An exposed β-strand offers a binder a row of backbone hydrogen-bonding groups, but these are already well served by water, and the side chains around them must be accommodated too. In the DUF3168 domain-containing protein from Phyllobacteriaceae, such a strand lies between a helix and a sheet surface rich in acidic residues, with arginines nearby. A minibinder has to match both the strand's geometry and this uneven spread of charge. All structures and binding outcomes described here were computed, and none was measured.

Target sequence: MSAALELQAAIVSALRQAPGLLTALGGPHIYDDVPDTRRPPYVQIGSVETLDWSTGTEEGEEHFVEIAAWSETNGRQAVALLAEAIRLALAALAGPLPGHALVNLSHEATRTEPVSGDRHFRAILSFRAVTEPLAP

Starting binder, 69 residues: MKKISKEELKRLAKEKGAKLRMLLFRGQIVLFFIDKDGNIYVYMEVDEKYKKSIEEDLLKSRERYLARR

Predicted starting complex, target first:
């Protein structure tokens, strides 16, 4: 199983087990593909991009993960609280992953933006992770 | 952005000394590399509804690549 798929699965699991986030969402509203009937608040898993790790080792892969939080009520404040809950949940995430060591997972940025055509806000969180394969 | 076959992607990446990258998006898997001039070469067989979003993420990847080298 690729490190990217295992990392995504671990992130989803961590978010669904985070009490602070679940309280803020009103349930485990974390999706890859959001159901048509789902209204905010919810968390949407964005892309995972895997790059070669160029730190002089041959073993690691570098990943960039985007996660979006969506809120309707109290717009910017509400989405900022969701973003902080996501950040804390993933700060506690530790490896190993199936077949891979999770060397590091760190938050790199949060940006908040209004959603065109809606009165919703979203926060986009960017994370960087490094994984290393476990020996076969 | 130059859309090519998987075999041509691997060949060009090796020829240009570029490392392959993988993007996972909504269960879609895209393989690509970025050359020294910032050109994106991509193998993409994805659901049409995600194509625009994937292309936007590829452009973000290019910006990170250029900023980091």
């Amino acid at each position: 199983m690729s490190a990217a798929l295992e990392l995504q699965a671990a992130i989803v699991s961590a978010l669904r087990q985070a009490p602070g986030l679940l309280t803020a969402l009103g349930g485990p509203h974390i999706y890859d593909d959001v159901p048509d009937t789902r209204r905010p608040p919810y968390v949407q898993i964005g892309s995972v991009e895997t790059l070669d790790w160029s730190t002089g080792t041959e073993e690691g892969e570098e990943h960039f993960v985007e996660i979006a939080a969506w809120s309707e009520t109290n717009g910017r404040q509400a989405v900022a609280l969701l973003a902080e809950a996501i950040r804390l949940a993933l700060a506690a995430l530790a490896g190993p992953l199936p077949g891979h060591a999770l060397v590091n997972l760190s938050h790199e940025a949060t940006r908040t933006e209004p959603v065109s055509g809606d009165r919703h806000f979203r926060a986009i969180l960017s994370f960087r992770a490094v994984t290393e394969p476990l020996a076969p | 952005m130059k859309k090519i076959s998987k075999e041509e992607l691997k060949r060009l990446a090796k020829e240009k000394g570029a490392k392959l990258r993988m993007l996972l998006f909504r269960g879609q898997i895209v393989l690509f590399f970025i050359d020294k001039d910032g050109n994106i070469y991509v193998y993409m067989e994805v659901d049409e509804k995600y194509k625009k979003s994937i292309e936007e993420d590829l452009l973000k990847s290019r910006e990170r690549y250029l900023a980091r080298r």

In the starting model, the binder's first strand paired with the target through backbone hydrogen bonds from M22 to target T50 and from L24 to target V48. Its second helix laid polar side chains across the target's sheet. Each variant was compared with the parent, meaning the best design up to that point. Substitutions are always in the binder, and target residues are marked as such.

With S61Y, predicted affinity was much lower. The serine, on the second helix, had hydrogen-bonded to target E49, and the variant could not be placed reliably on the target. Tyrosine also carries a hydroxyl, but its ring probably held that group too far out and crowded the site.

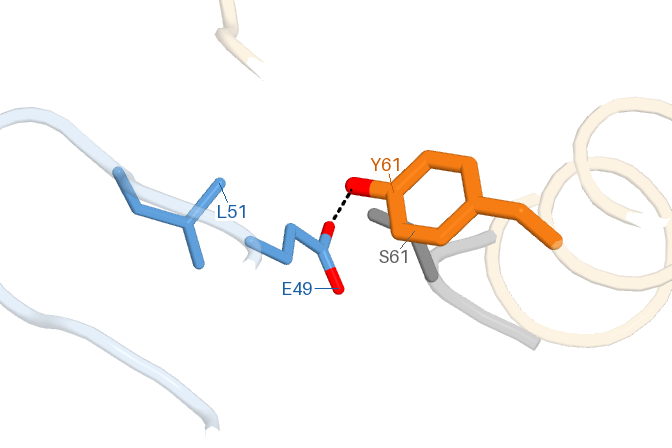
S61Y beside target E49 and L51, with the old side chain in gray, the new one in orange and target residues in blue. Here and below, any dashes link polar atoms that lie close in one sampled model; the text follows the consensus of the predictions, so the two can differ.

The combination of L20N, M22I, G27L and Y50T weakened the modelled interaction. Loop residues L20 and G27 had only grazed the target, whereas M22 had rested against target T50 and Y50 had hydrogen-bonded to target D33. A short threonine might not reach that aspartate, but the binding mode was uncertain and no single substitution could be blamed.

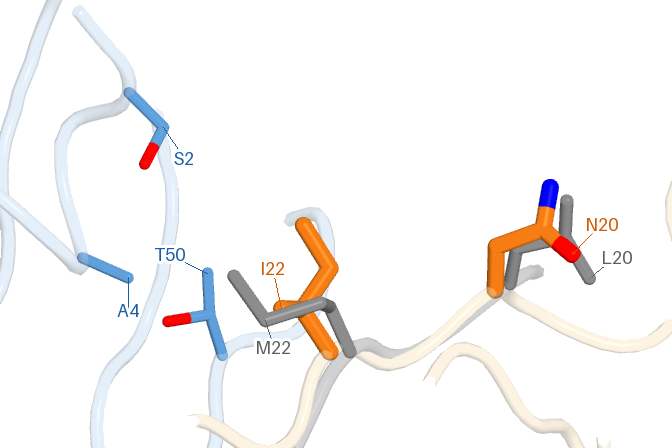
M22I and L20N, shown with target S2, A4 and T50.

Computed binding went down sharply with M22H, L24S, K49N and R64V, and no dependable arrangement of the complex emerged. K49 had been peripheral, but the pairing strand lost nonpolar side chains at 22 and 24. Valine also could not replace the salt bridge from R64 to target E49. Any of these losses may have contributed.

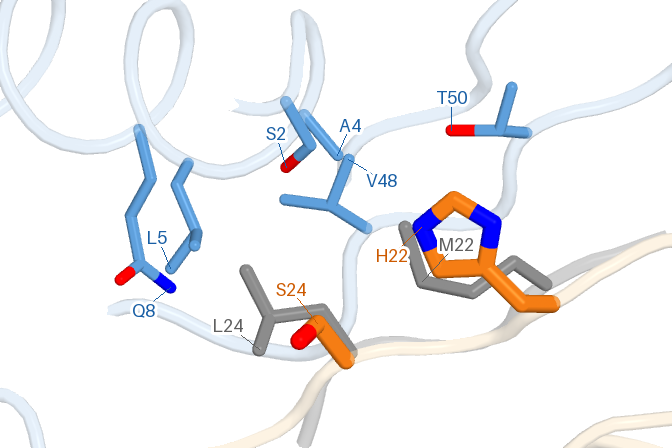
L24S and M22H laid onto the parent's pose, with target S2, A4, L5, Q8, V48 and T50.

Together, K49R, D57M, R64T and R68L were predicted to destabilize the complex. R64 and R68 had reached from the helix to target E49 and E62, and D57 had hydrogen-bonded to target S47. The new contacts could not be read with confidence, but removing both arginines plausibly left the helix a poorer match for an acidic surface.

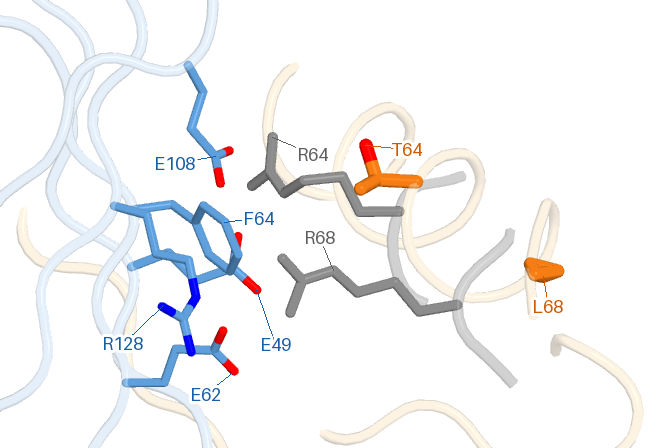
R68L and R64T laid onto the parent's pose, with target E49, E62, F64, E108 and R128.

For K19Y, the predicted effect was negative. This loop lysine had lain against target D52, and the tyrosine variant had no well-defined placement. A flexible, positive side chain may suit the neighbourhood of an aspartate better than a neutral ring does.

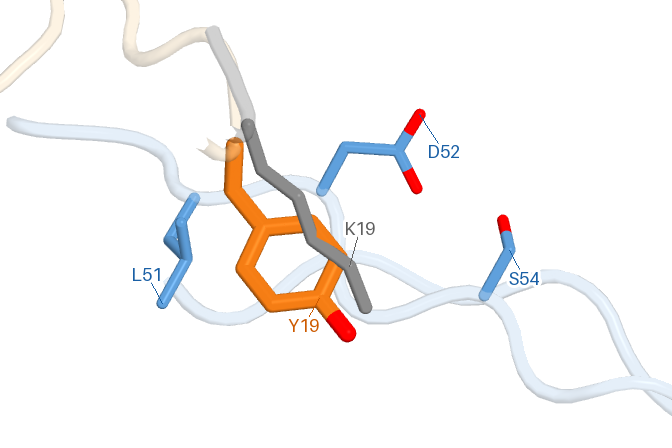
K19Y near target L51, D52 and S54.

D57Q made the modelled interaction stronger. The aspartate had hydrogen-bonded to target S47 while sitting close to the like charge of target E66. Glutamine kept the hydrogen bond without the charge, so relief of repulsion was the likely benefit. Elsewhere, F25 settled against target G46, L23 lost contact with target S47, and R26 traded its salt bridge with target D32 for a hydrogen bond to target Q44. This variant became the parent.

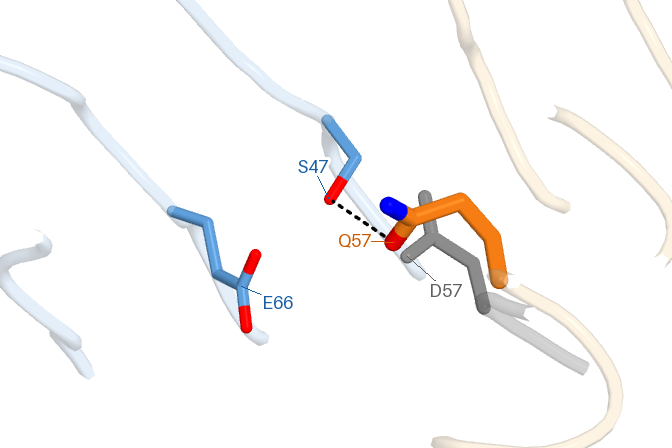
D57Q with target S47 and E66.

Pairing L20Y with L24S lowered predicted affinity. Y20 added a backbone hydrogen bond to target D52. S24 kept the backbone bond to target V48 but lost the leucine's side-chain contacts with target L5, Q8 and V48, and R68 drew away from target F64. Extra strand pairing was therefore no guarantee of a gain, although the roles of the two substitutions could not be separated.

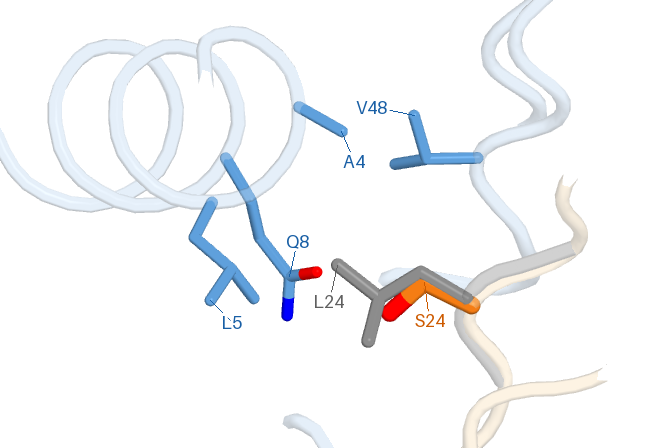
L24S with target A4, L5, Q8 and V48.

M22V and L24N sent computed binding up by a large margin. Both positions kept their backbone bonds, while giving up side-chain packing against target T50 and against target L5, Q8 and V48, respectively. Q57 gained a hydrogen bond to target E66, and contacts from F25 to target G46 and from R68 to target F64 faded. Valine generally favors strands, and asparagine might suit a partly exposed edge, but the contacts did not explain so large a gain. Both substitutions were carried forward.

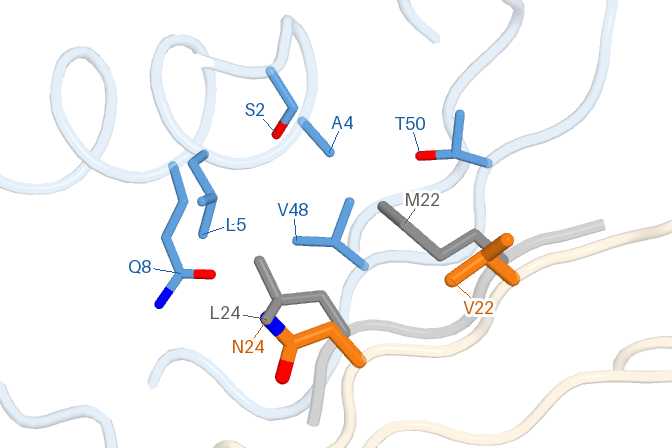
L24N and M22V with target S2, A4, L5, Q8, V48 and T50.

The set L20I, V22I, K60L and R68H had a strongly negative predicted effect. The isoleucines behaved much like the residues they replaced. On the helix, however, L60 could not maintain the lysine's salt bridge to target E66, and H68 lost the arginine's bridge to target E62. K19 also lost a hydrogen bond to the backbone of target D52. The missing charge pairs were the likeliest cause, though neither was tested alone.

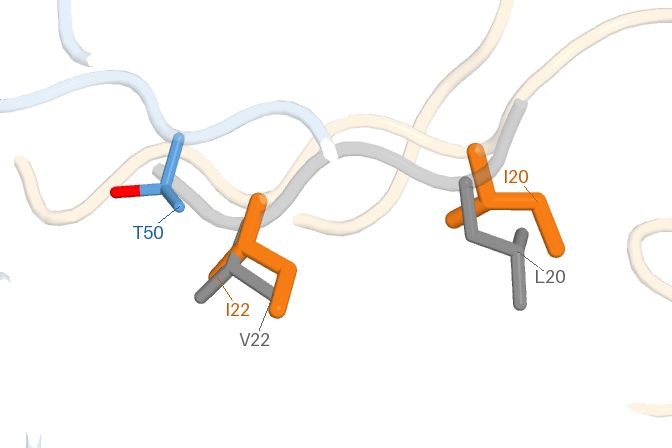
V22I and L20I beside target T50.

With F25V, M44G, Q57K and S61A, the modelled interaction became much weaker, and the binder's position was uncertain. F25 had only brushed the target, and M44 had made no lasting contact. Alanine removed the hydroxyl that bonded to target E49, and lysine displaced the amide that bonded to target E66. The smaller residues at 25 and 44 could also have loosened the binder's own fold.

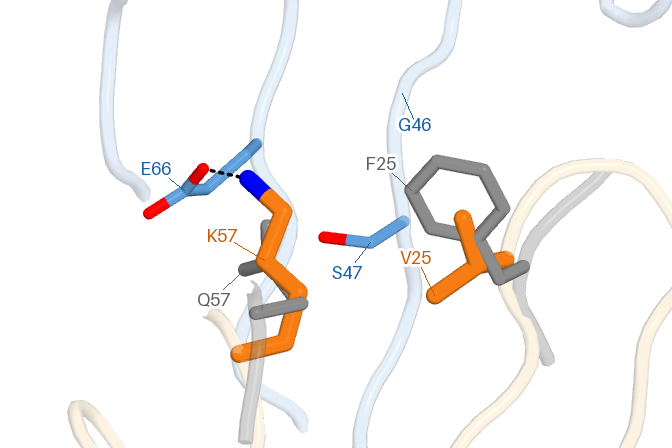
Q57K and F25V with target G46, S47 and E66.

Predicted affinity fell steeply for I4V, V22M, N24L and Q57K. Position 4 stayed clear of the target, and M22 kept its backbone bond. L24 recovered its packing against target L5, Q8 and V48, K57 formed a salt bridge with target E66, and R26 picked up contacts with target D32 and D33, while K19 lost its bond to target D52. These mostly richer contacts did not account for the result, which was nonetheless consistent with the earlier preference for V22 and N24 as a pair.

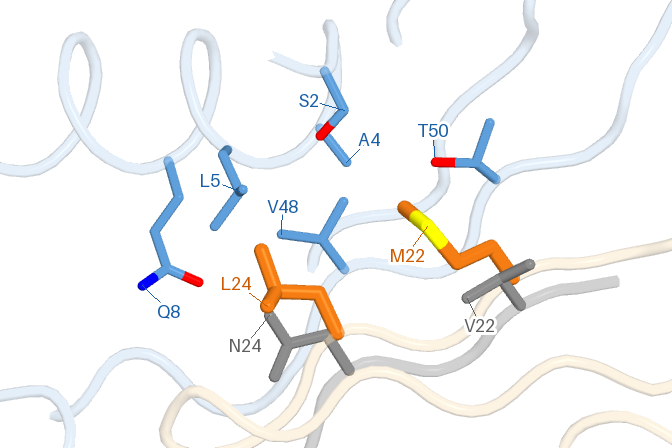
N24L and V22M with target S2, A4, L5, Q8, V48 and T50.

R64I alone was predicted to destabilize the complex greatly, leaving no trustworthy bound structure. The arginine had done two jobs, forming a salt bridge with target E49 and lying against the ring of target F64. Isoleucine offered nonpolar surface but neither the charge nor the reach, which probably also hurt the earlier variants with valine or threonine here.

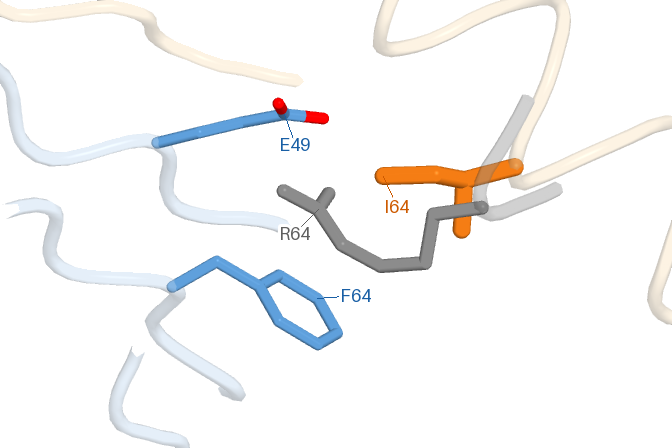
R64I with target E49 and F64.

Computed binding went up with K2R, L20M, L58I and R69Q. Positions 2, 58 and 69 had no persistent contact with the target before or after, and M20 merely skimmed target T50, L51 and D52. The interface offered no clear explanation, and an effect through the binder's own structure was possible. All four substitutions entered the parent.

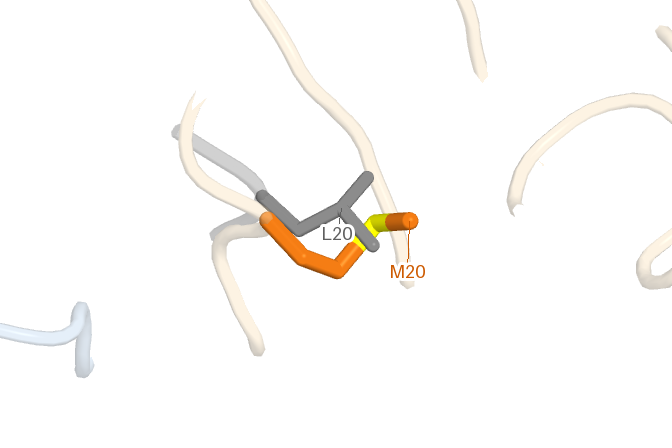
L20M, with no target residue close enough to be drawn.

L23Y gave a far lower predicted affinity. The leucine, in the middle of the pairing strand, had nestled against target E49, and with tyrosine the docking became unreliable. The larger ring may not have fitted between the two proteins.

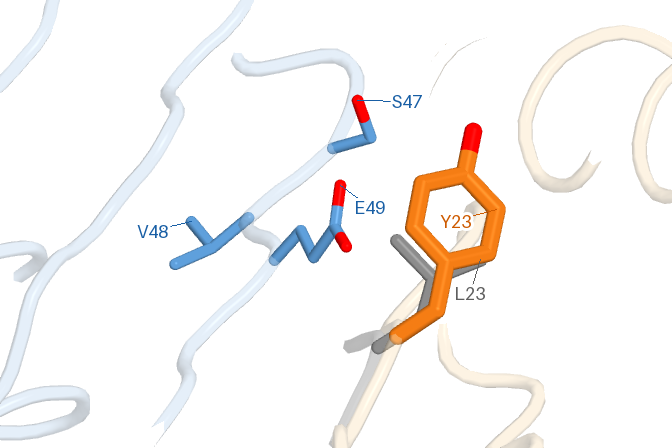
L23Y with target S47, V48 and E49.

The predicted effect of V22Y with Q57K was negative. Y22 preserved the backbone bond to target T50 without adding side-chain contacts. K57 replaced the glutamine's hydrogen bond to target E66 with a salt bridge, which looked attractive but did not yield a net gain in this pairing.

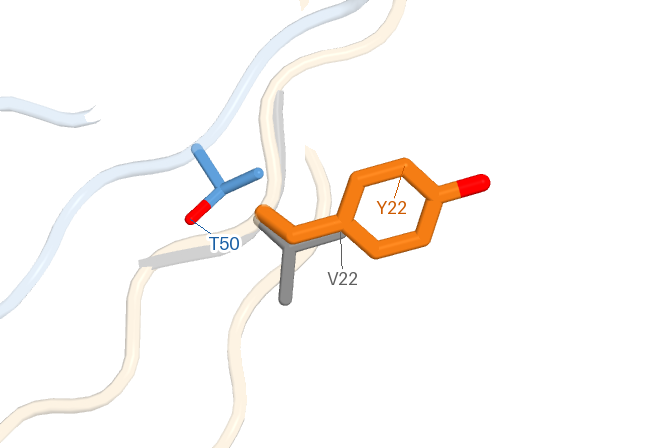
V22Y beside target T50.

V22W and F32N weakened the modelled interaction severely, and the complex was poorly defined. V22 had paired with target T50, while F32, on the binder's second strand, had pressed against target E49. Tryptophan may have been too bulky at the strand edge, or asparagine may have removed packing that supported both fold and interface.

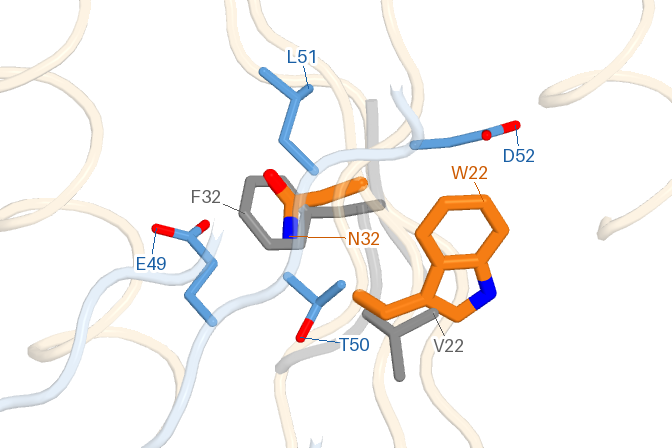
V22W and F32N with target E49, T50, L51 and D52.

N24D left computed binding essentially unchanged. Aspartate kept the backbone bond to target V48, although R26 lost a backbone bond to target G46. With this side chain making no steady target contact, the position appeared to tolerate an acid as readily as an amide of similar shape. The parent retained N24.

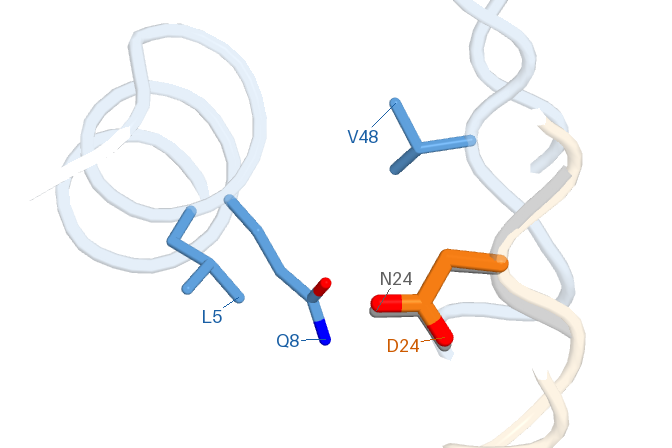
N24D with target L5, Q8 and V48.

Combining Q57K with K60R was predicted to destabilize the complex. Both new residues formed salt bridges with target E66, but R60, like the lysine before it, sat near target R111, and R26 lost its backbone bond to target G46. A second positive charge may have been excessive so near a target arginine. Every variant containing K57 fared worse in the predictions, though it was never tried alone.

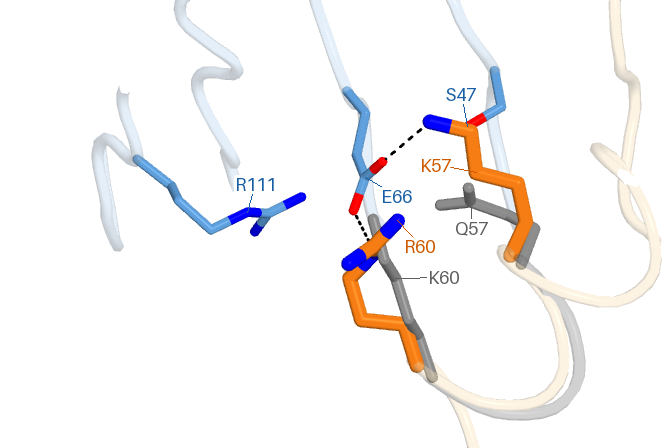
K60R and Q57K with target S47, E66 and R111.

For L23A, computed binding dropped a long way, and no convincing placement remained. Alanine was probably too short to reproduce the leucine's packing against target E49. Taken with the tyrosine result, this suggested a space that needed filling but had little room to spare.

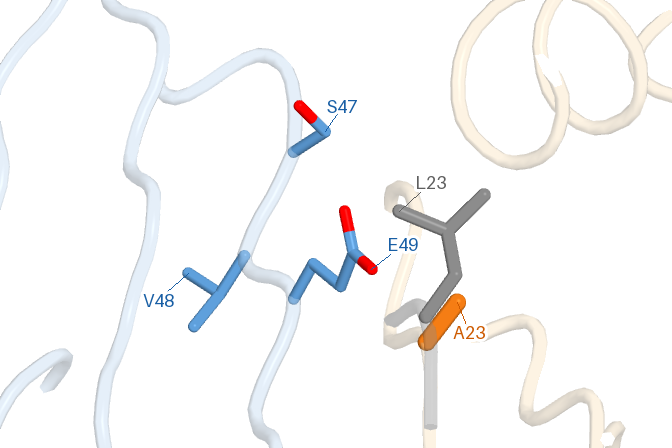
L23A with target S47, V48 and E49.

The best design overall carried K2R, L20M, M22V, L24N, D57Q, L58I and R69Q. Its predicted affinity was far higher than that of the starting binder, and its interface was modelled with confidence.

Final binder: MRKISKEELKRLAKEKGAKMRVLNFRGQIVLFFIDKDGNIYVYMEVDEKYKKSIEEQILKSRERYLARQ

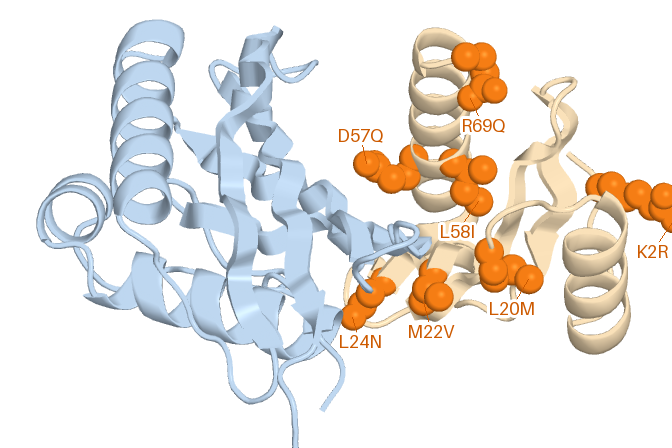
The final complex, with the target in pale blue, the binder in pale orange and side chains that differ from the start as orange spheres.

For this target, the predictions favor a binder strand that pairs with the backbone of target T50, V48 and G46 through positions 22, 24 and 26. They favor valine at 22 together with a small polar residue at 24, either asparagine or aspartate, over the original methionine and leucine. Target E49 is the hub of the side-chain interface, met by salt bridges from R21 and R64, a hydrogen bond from S61, and packing from L23 and F32. Single substitutions support keeping a medium-sized aliphatic residue at 23, a small hydroxyl-bearing one at 61, a long cation at 64 and the lysine at 19.

Near target E66, the predictions favor neutral glutamine at 57 beside lysine at 60. Arginine at 68 for target E62 and tyrosine at 50 for target D33 also look worth keeping, on weaker evidence because they were changed only in combinations. The predictions disfavor an acid at 57, and probably a lysine there too, as well as tyrosine at 19, 23 or 61, alanine at 23, and nonpolar replacements for the helix's salt-bridging residues.